The target was a DUF4443 domain-containing protein from a Thermoprotei archaeon: MRLEELVVLLTIRYCGRAGRYQLSELLGLGEGKIRRILNKLKSEDLIEVKRGGSKLTEKGEKAIEEALAKMRVKKAIFFRGLEDDLKDKLLVCFQLKSVELGNIIELRDIAVREGAEGALIGVVKNREIFLPPDLGFLSKYFPKMWKYLKKSLIFEPSDVVVLSFSKDYGKALAGGIAIVRRLSARNL

The starting binder was an antibody Fv: VH: QVQLVQSGAEVKKPGASVKVSCKASGYDFHAYYISWVRQAPGQGIEWMGWILAILLQINYAQKVQGRVTMTTDRSTSTAYMDLRSLRSDDTAVYYCARQKRIKVEGDTPDADRNVWGQGTTVTVSS VL: DVVMTQSPLSLPVTLGQPASISCRSSQSLLDSNGNTNLNWFQQRPGQSPRRLIYKASNRESGVPDRFSGSGSGTDFTLKISRVEAEDVGFYYCMQDFQSTYTFGGGTKVEIK

Backbone model:
Amino acid sequence: MRLEELVVLLTIRYCGRAGRYQLSELLGLGEGKIRRILNKLKSEDLIEVKRGGSKLTEKGEKAIEEALAKMRVKKAIFFRGLEDDLKDKLLVCFQLKSVELGNIIELRDIAVREGAEGALIGVVKNREIFLPPDLGFLSKYFPKMWKYLKKSLIFEPSDVVVLSFSKDYGKALAGGIAIVRRLSARNL
Amino acid sequence: QVQLVQSGAEVKKPGASVKVSCKASGYDFHAYYISWVRQAPGQGIEWMGWILAILLQINYAQKVQGRVTMTTDRSTSTAYMDLRSLRSDDTAVYYCARQKRIKVEGDTPDADRNVWGQGTTVTVSS
Amino acid sequence: DVVMTQSPLSLPVTLGQPASISCRSSQSLLDSNGNTNLNWFQQRPGQSPRRLIYKASNRESGVPDRFSGSGSGTDFTLKISRVEAEDVGFYYCMQDFQSTYTFGGGTKVEIK
Repeated sequence: MRLEELVVLLTIRYCGRAGRYQLSELLGLGEGKIRRILNKLKSEDLIEVKRGGSKLTEKGEKAIEEALAKMRVKKAIFFRGLEDDLKDKLLVCFQLKSVELGNIIELRDIAVREGAEGALIGVVKNREIFLPPDLGFLSKYFPKMWKYLKKSLIFEPSDVVVLSFSKDYGKALAGGIAIVRRLSARNL
Repeated sequence: QVQLVQSGAEVKKPGASVKVSCKASGYDFHAYYISWVRQAPGQGIEWMGWILAILLQINYAQKVQGRVTMTTDRSTSTAYMDLRSLRSDDTAVYYCARQKRIKVEGDTPDADRNVWGQGTTVTVSS
Repeated sequence: DVVMTQSPLSLPVTLGQPASISCRSSQSLLDSNGNTNLNWFQQRPGQSPRRLIYKASNRESGVPDRFSGSGSGTDFTLKISRVEAEDVGFYYCMQDFQSTYTFGGGTKVEIK
């Protein structure tokens, strides 16, 4: 699966159902390119096209999970900011298997170069999310986000949580994927 | 109490760099927006950027984009502003200021208090 | 960037009389939480700026009640009900609504 195909599938999953023009607007890609990608995904039975746009098939959901697993991603969830300082932002969250983080500021800079407004990076510790190197637990600063993530993620020790955010969906997604790809490459 | 203490005055030649420090005490440093501003002699206040450590988020004013780097050191609760390729029109007093906090439930009134450093004079002359 | 326009640039005042400073923003400063992200700062000669007003109308702790802020949307006013000698200096409006903050050009308050 090509990265651009995964990006389109993840976006359809986020929307539930998405039309060609909606996908073009969200991702900042030309409508002709989106149509070509959708035609390929349909020919592979990963989506079904109905009035109102494309929706994932069961095979499409499985294909997303297999592609994410190749990048060490256990879960990908997207949600609107719940705290006041993030309320107008979309957060793209990737949970990864344990991986060496290195310099947190470099990881944030990767997301910003892709157009994200910032990033939040944590490590699962004692069933909470710790913000390295010493900022403490996510729940101290973002209690509403913590309650949501607690219900949404499977907490295994040392798993990594990457959150990229922006007012712009495409930029938040691009930022998150860029960090994930950087972290996946370090272990190969 | 809540305090921002800046590094001392600097005299620089054109083309050099300057790094101003701002040491914070008495509060949860990482949860606040820290702004850097400057004021040239006889001029108004110009915003240079802010940094928010908890979100790893930085934003620079367009006029100084590419010449400025803002960082923090968590172990010393210190913010830094590094301005490169100095010109004579960079001569100014540079201030750090604690701006707003990330909102959490149960914030005390003191959590929103604006606090300024004492200023750092940077003179750029040949 | 949001442009902040102050008037007047210079405001000569008589002690004990009211004074008023206007600030206009190039766009609304109302955020999704219902807050208006407009601040007023005072800078006395030789001193660091200090905030007088935040969220358009809230007075900072320790600021005398002769200072008040008002306005909404794009038009804002700082009022001093009775000017005292210690009120001499520069006054700035500032928006912290957008990701880039901006100050107004300033208003010099001086005694006639």

The site combined a hydrophobic patch (Leu86, Leu135, Tyr141, Phe142, Phe165) with the acidic loop residues Asp84 and Asp85 and the helical residues Arg108 and Lys140. Binder residues are marked HC (heavy chain) or LC (light chain), unmarked residues are the target's, and numbering is sequential along each chain. All structures and binding effects here came from computational prediction, not from experiment.

Trial 1 put tyrosine in place of HC Arg101, a CDR-H3 residue that grazed Asp85. This was predicted to weaken binding. The variant could not be placed reliably on the target, perhaps because a positive charge suited this acidic neighbourhood better than a neutral ring.

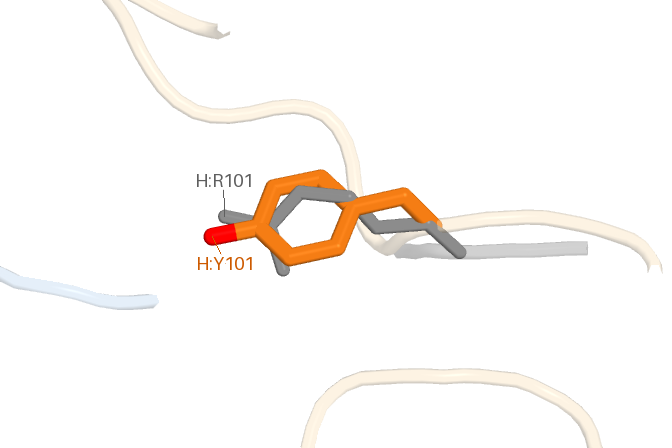
Tyrosine in place of HC Arg101, with the old side chain gray and the new one orange; target residues, blue elsewhere, are too distant to appear. Only one of the repeated predictions is pictured each time, with dashes for its possible hydrogen bonds; the text follows the consensus of the predictions, so the two can differ.

Trial 2 put tyrosine in place of HC Gln57, which lay against Phe165 from CDR-H2. Predicted affinity was about level with the best design so far, and the mutation was not kept. The tyrosine retained Phe165 and hydrogen-bonded to Lys89 and Glu117. Losses elsewhere may have offset this, including HC Lys103's contact with Asp84 and LC Asn33's hydrogen bond to Lys87.

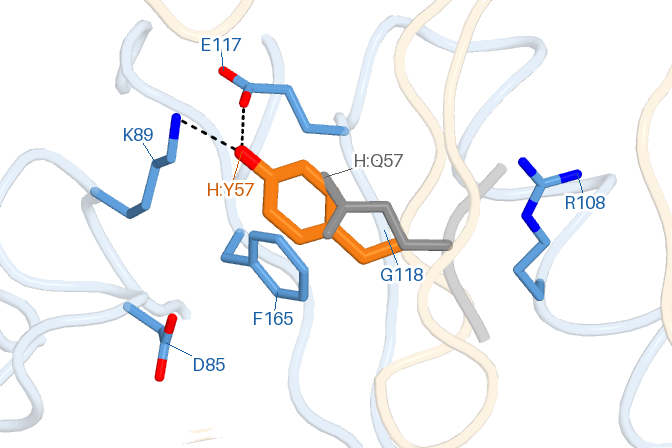
Tyrosine in place of HC Gln57, with Lys89, Glu117 and Phe165.

Trial 3 combined tryptophan in place of HC Asp28, isoleucine in place of HC His30 and glutamate in place of HC Ile58. In CDR-H1, the aspartate had formed a salt bridge with Lys140 and a hydrogen bond to Tyr141, and the histidine had touched Leu135. The CDR-H2 isoleucine had brushed Arg108. Computed binding went down, and no dependable complex emerged. Losing the salt bridge was a plausible cause, though no mutation was tested alone.

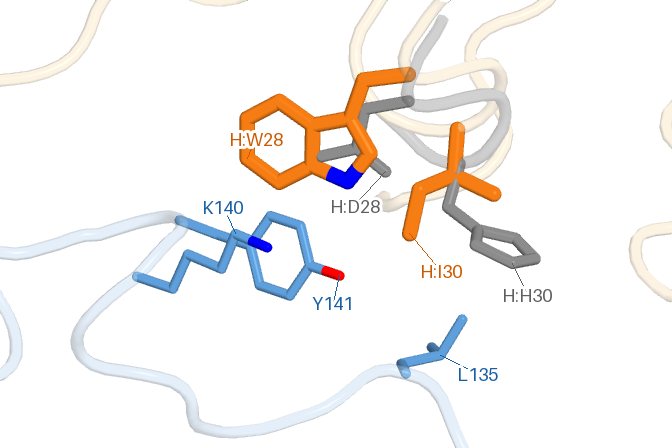
Tryptophan in place of HC Asp28 and isoleucine in place of HC His30, with Leu135, Lys140 and Tyr141.

Trial 4 put valine in place of HC Ile54, phenylalanine in place of HC Gln99 and lysine in place of HC Arg101. The CDR-H2 isoleucine had rested on Leu135, Tyr141 and Phe142; in CDR-H3, the glutamine had no lasting target contact and the arginine skimmed Asp85. The set was predicted to strengthen binding and became the best design so far. Each new residue behaved much like its predecessor, while HC His30 gained Tyr141 and HC Leu55 lost Leu86. The smaller valine may have let the loops settle closer, but credit could not be divided.

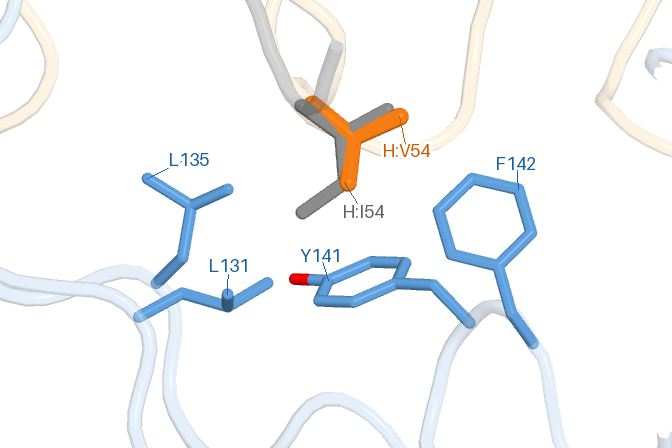
Valine in place of HC Ile54, with Leu135, Tyr141 and Phe142.

Trial 5 put serine in place of HC Asp28, arginine in place of HC Tyr33 and glutamate in place of HC Lys103. The aspartate had held Lys140 and Tyr141, and the CDR-H1 tyrosine had hydrogen-bonded to Asp85. The CDR-H3 lysine had a salt bridge with Asp84 and a backbone hydrogen bond to Asp85. The variant showed a large predicted loss in affinity, and its position on the target was uncertain. Removing both salt bridges and setting an acid beside an acidic loop could each have contributed.

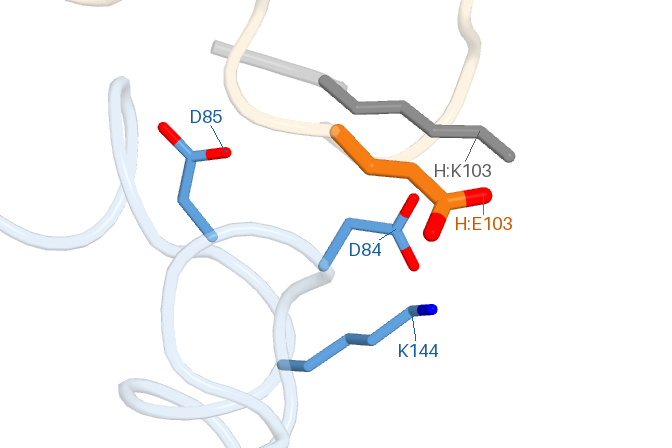
Glutamate in place of HC Lys103, with Asp84, Asp85 and Lys144.

Trial 6 put leucine in place of HC Asp112, a CDR-H3 residue with no persistent target contact. Modelled binding went up, and the mutation was carried forward. The leucine also stayed clear of the target, and HC Ile102 lost its contact with Phe142. The contacts did not explain the gain; an effect on loop shape or charge was possible.

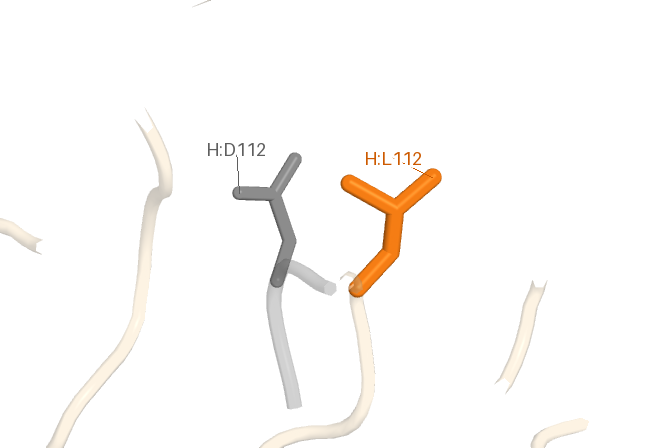
Leucine in place of HC Asp112, with no target residue near enough to draw.

Trial 7 put tyrosine in place of HC His30, which by then touched both Leu135 and Tyr141. This was predicted to weaken binding greatly and was dropped. The tyrosine kept only Leu135, and framework residue HC Arg74 lost its contact with that leucine. The larger ring probably fitted this edge of the patch poorly.

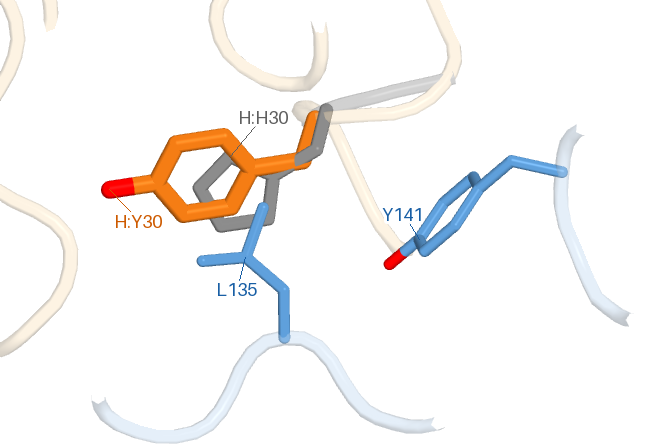
Tyrosine in place of HC His30, with Leu135 and Tyr141.

Trial 8 put tryptophan in place of HC Tyr33, isoleucine in place of HC Leu55 and leucine in place of HC Ile102. The tyrosine had bonded to Asp85, the CDR-H2 leucine had nestled among Leu120, Phe142 and Phe165, and the CDR-H3 isoleucine had lain against Asp85 and Tyr141. Expected affinity fell far below that of the best design so far, with no trustworthy binding geometry. All three mutations kept hydrophobic bulk, suggesting that exact shape or the tyrosine hydroxyl mattered.

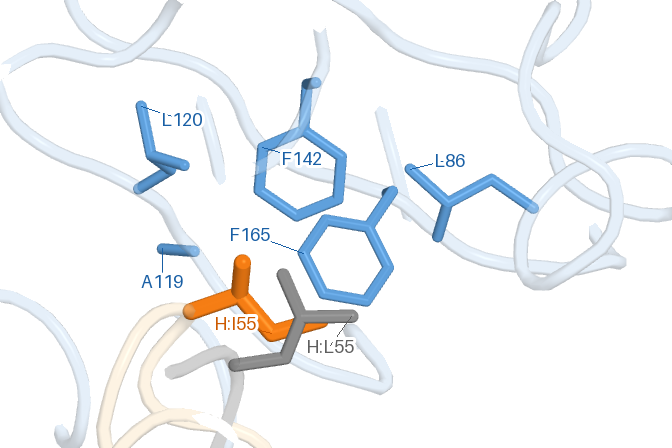
Isoleucine in place of HC Leu55, with Leu86, Leu120, Phe142 and Phe165.

Trial 9 put asparagine in place of HC Ile102 alone, at its contact with Asp85 and Tyr141. Predicted binding dropped sharply, and the complex could not be modelled with confidence. A small polar amide was probably a poor substitute for a branched hydrocarbon against the ring of Tyr141.

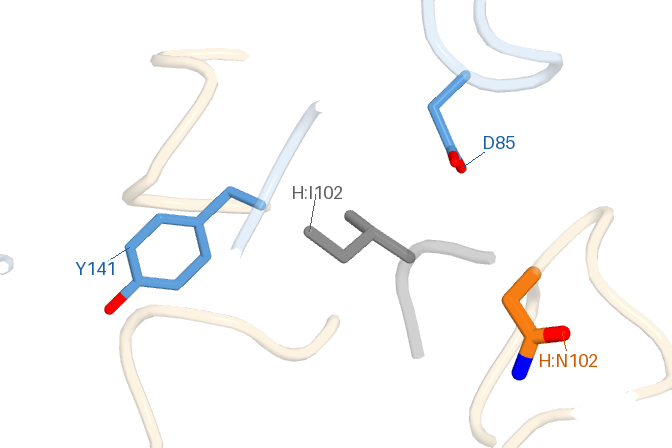
Asparagine in place of HC Ile102, laid onto the earlier design's pose, with Asp85 and Tyr141.

Trial 10 put threonine in place of HC Tyr33, the hydrogen-bonding partner of Asp85. This was computed to weaken binding severely, leaving the binder without a settled position. Threonine also has a hydroxyl, but it likely could not reach as far as one carried on a ring.

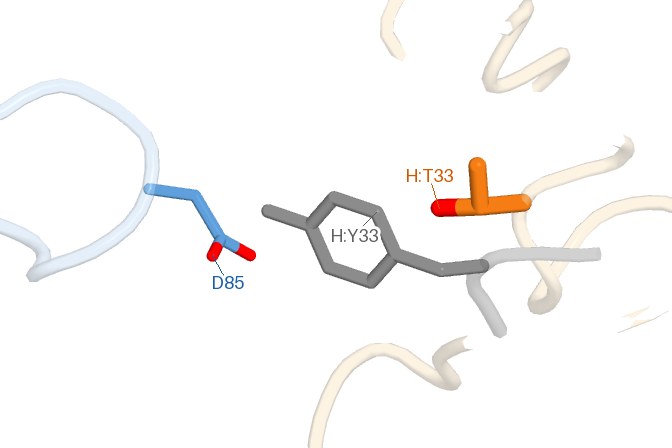
Threonine in place of HC Tyr33, with Asp85.

Trial 11 put valine in place of HC Asp28, tyrosine in place of HC Leu56 and asparagine in place of HC Lys103. The aspartate had engaged Lys140 and Tyr141, the CDR-H2 leucine Arg108, and the lysine Asp84 and Asp85. The variant suffered a large loss in predicted affinity. The tyrosine kept Arg108, spread onto Ile104, Ile105 and Leu135, and bonded to the backbone of Pro132, while HC Glu105 paired with Lys144. However, the valine left the target, the asparagine kept only the backbone bond to Asp85, and HC Ala31 and HC Ile102 lost Tyr141. The new contacts apparently could not replace the original salt bridges and the hold on Tyr141.

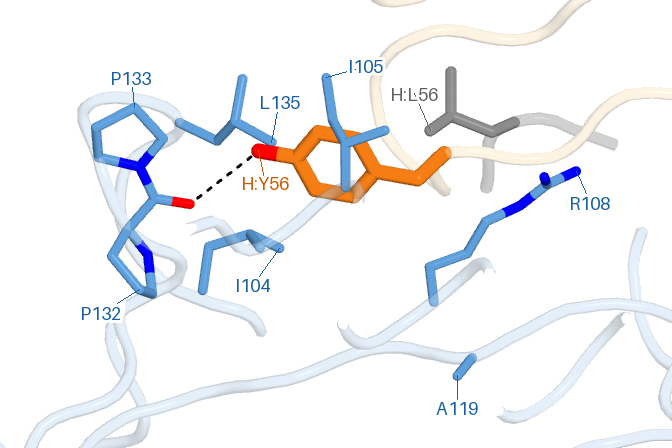
Tyrosine in place of HC Leu56, with Ile104, Ile105, Arg108, Pro132 and Leu135.

Trial 12 put threonine in place of HC Lys100, a CDR-H3 residue only lightly in touch with Asp85. Modelled binding went down steeply, and no reliable arrangement was found. So light a contact hardly explained this, although the lysine may have attracted the acidic loop from a distance or supported CDR-H3.

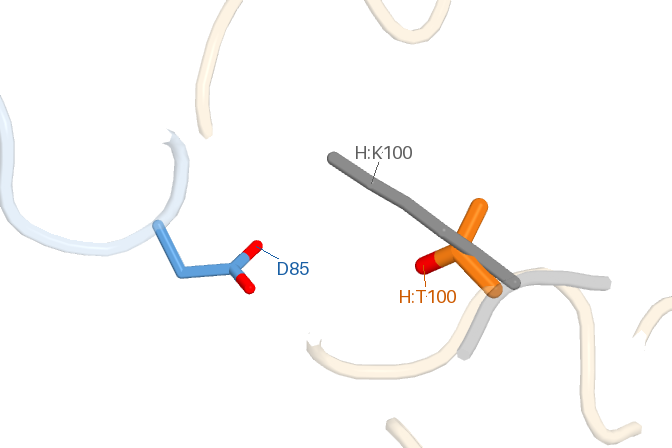
Threonine in place of HC Lys100, with Asp85.

Trial 13 put threonine in place of HC Gln57, which at this stage hydrogen-bonded to Glu117. This was predicted to strengthen binding greatly and gave a new best design so far. The threonine gave up Glu117 and sat against Phe165, and neighbouring HC Leu55 again touched Leu86. Glutamine and tyrosine had also reached Phe165 in earlier models, so the advantage may have come from a compact side chain letting CDR-H2 seat better.

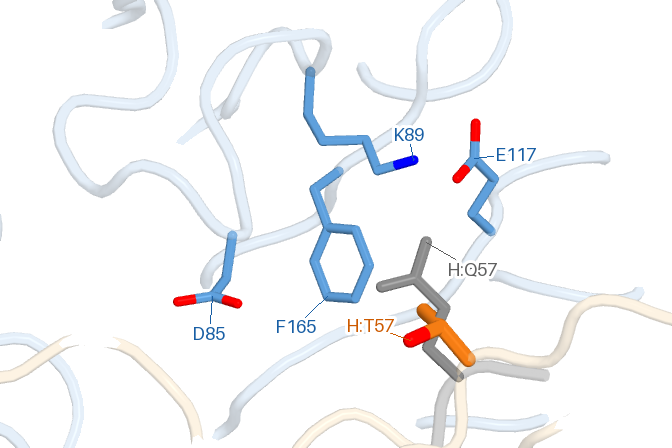
Threonine in place of HC Gln57, with Lys89, Glu117 and Phe165.

Trial 14 put phenylalanine in place of HC Tyr33, aspartate in place of HC Leu55 and methionine in place of HC Ile102. The tyrosine had bonded to and leaned on Asp85, the leucine had contacted Leu86, Leu120, Phe142 and Phe165, and the isoleucine had met Asp85 and Tyr141. Predicted affinity fell far below the best design so far, and no credible complex formed. Burying a charge in the hydrophobic patch and removing the hydroxyl were both likely penalties, though neither was isolated.

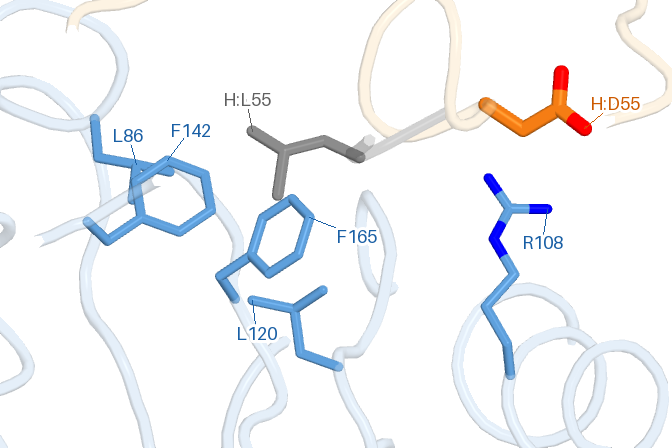
Aspartate in place of HC Leu55, laid onto the earlier design's pose, with Leu86, Leu120, Phe142 and Phe165.

The best design overall came from trial 13 and carried HC Val54, HC Thr57, HC Phe99, HC Lys101 and HC Leu112. It was predicted to bind far better than the start, through a confidently modelled interface.

Its sequence was: VH: QVQLVQSGAEVKKPGASVKVSCKASGYDFHAYYISWVRQAPGQGIEWMGWILAVLLTINYAQKVQGRVTMTTDRSTSTAYMDLRSLRSDDTAVYYCARFKKIKVEGDTPDALRNVWGQGTTVTVSS VL: DVVMTQSPLSLPVTLGQPASISCRSSQSLLDSNGNTNLNWFQQRPGQSPRRLIYKASNRESGVPDRFSGSGSGTDFTLKISRVEAEDVGFYYCMQDFQSTYTFGGGTKVEIK

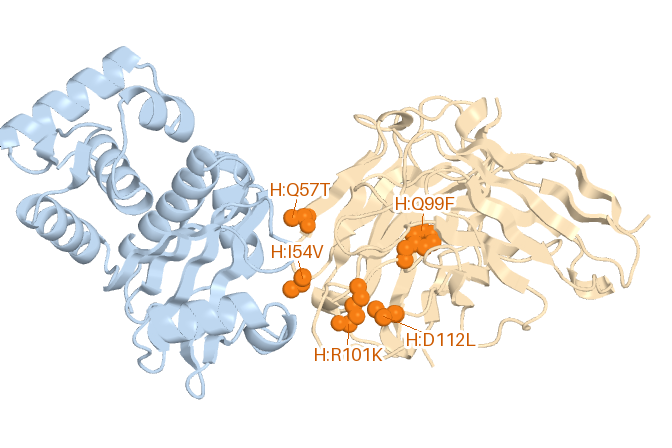
The final complex, with the target pale blue, the binder pale orange and side chains that differ from the start as orange spheres.

For this target, the predictions favored compact side chains in CDR-H2: HC Val54 on Tyr141 and Phe142, HC Leu55 in the patch around Leu120, HC Leu56 on Arg108 and HC Thr57 on Phe165. They favored surrounding Tyr141 with HC His30, HC Ala31 and hydrophobic HC Ile102. Polar anchors completed the interface, with acidic HC Asp28 at Lys140, basic HC Lys103 at Asp84 and the far-reaching hydroxyl of HC Tyr33 at Asp85, although the salt bridges were only ever altered in combinations. The predictions argued against enlarging HC His30, shortening HC Tyr33, making HC Ile102 polar and removing the positive charge of HC Lys100 or HC Lys101. Extra contacts alone brought no predicted gain when established ones were lost.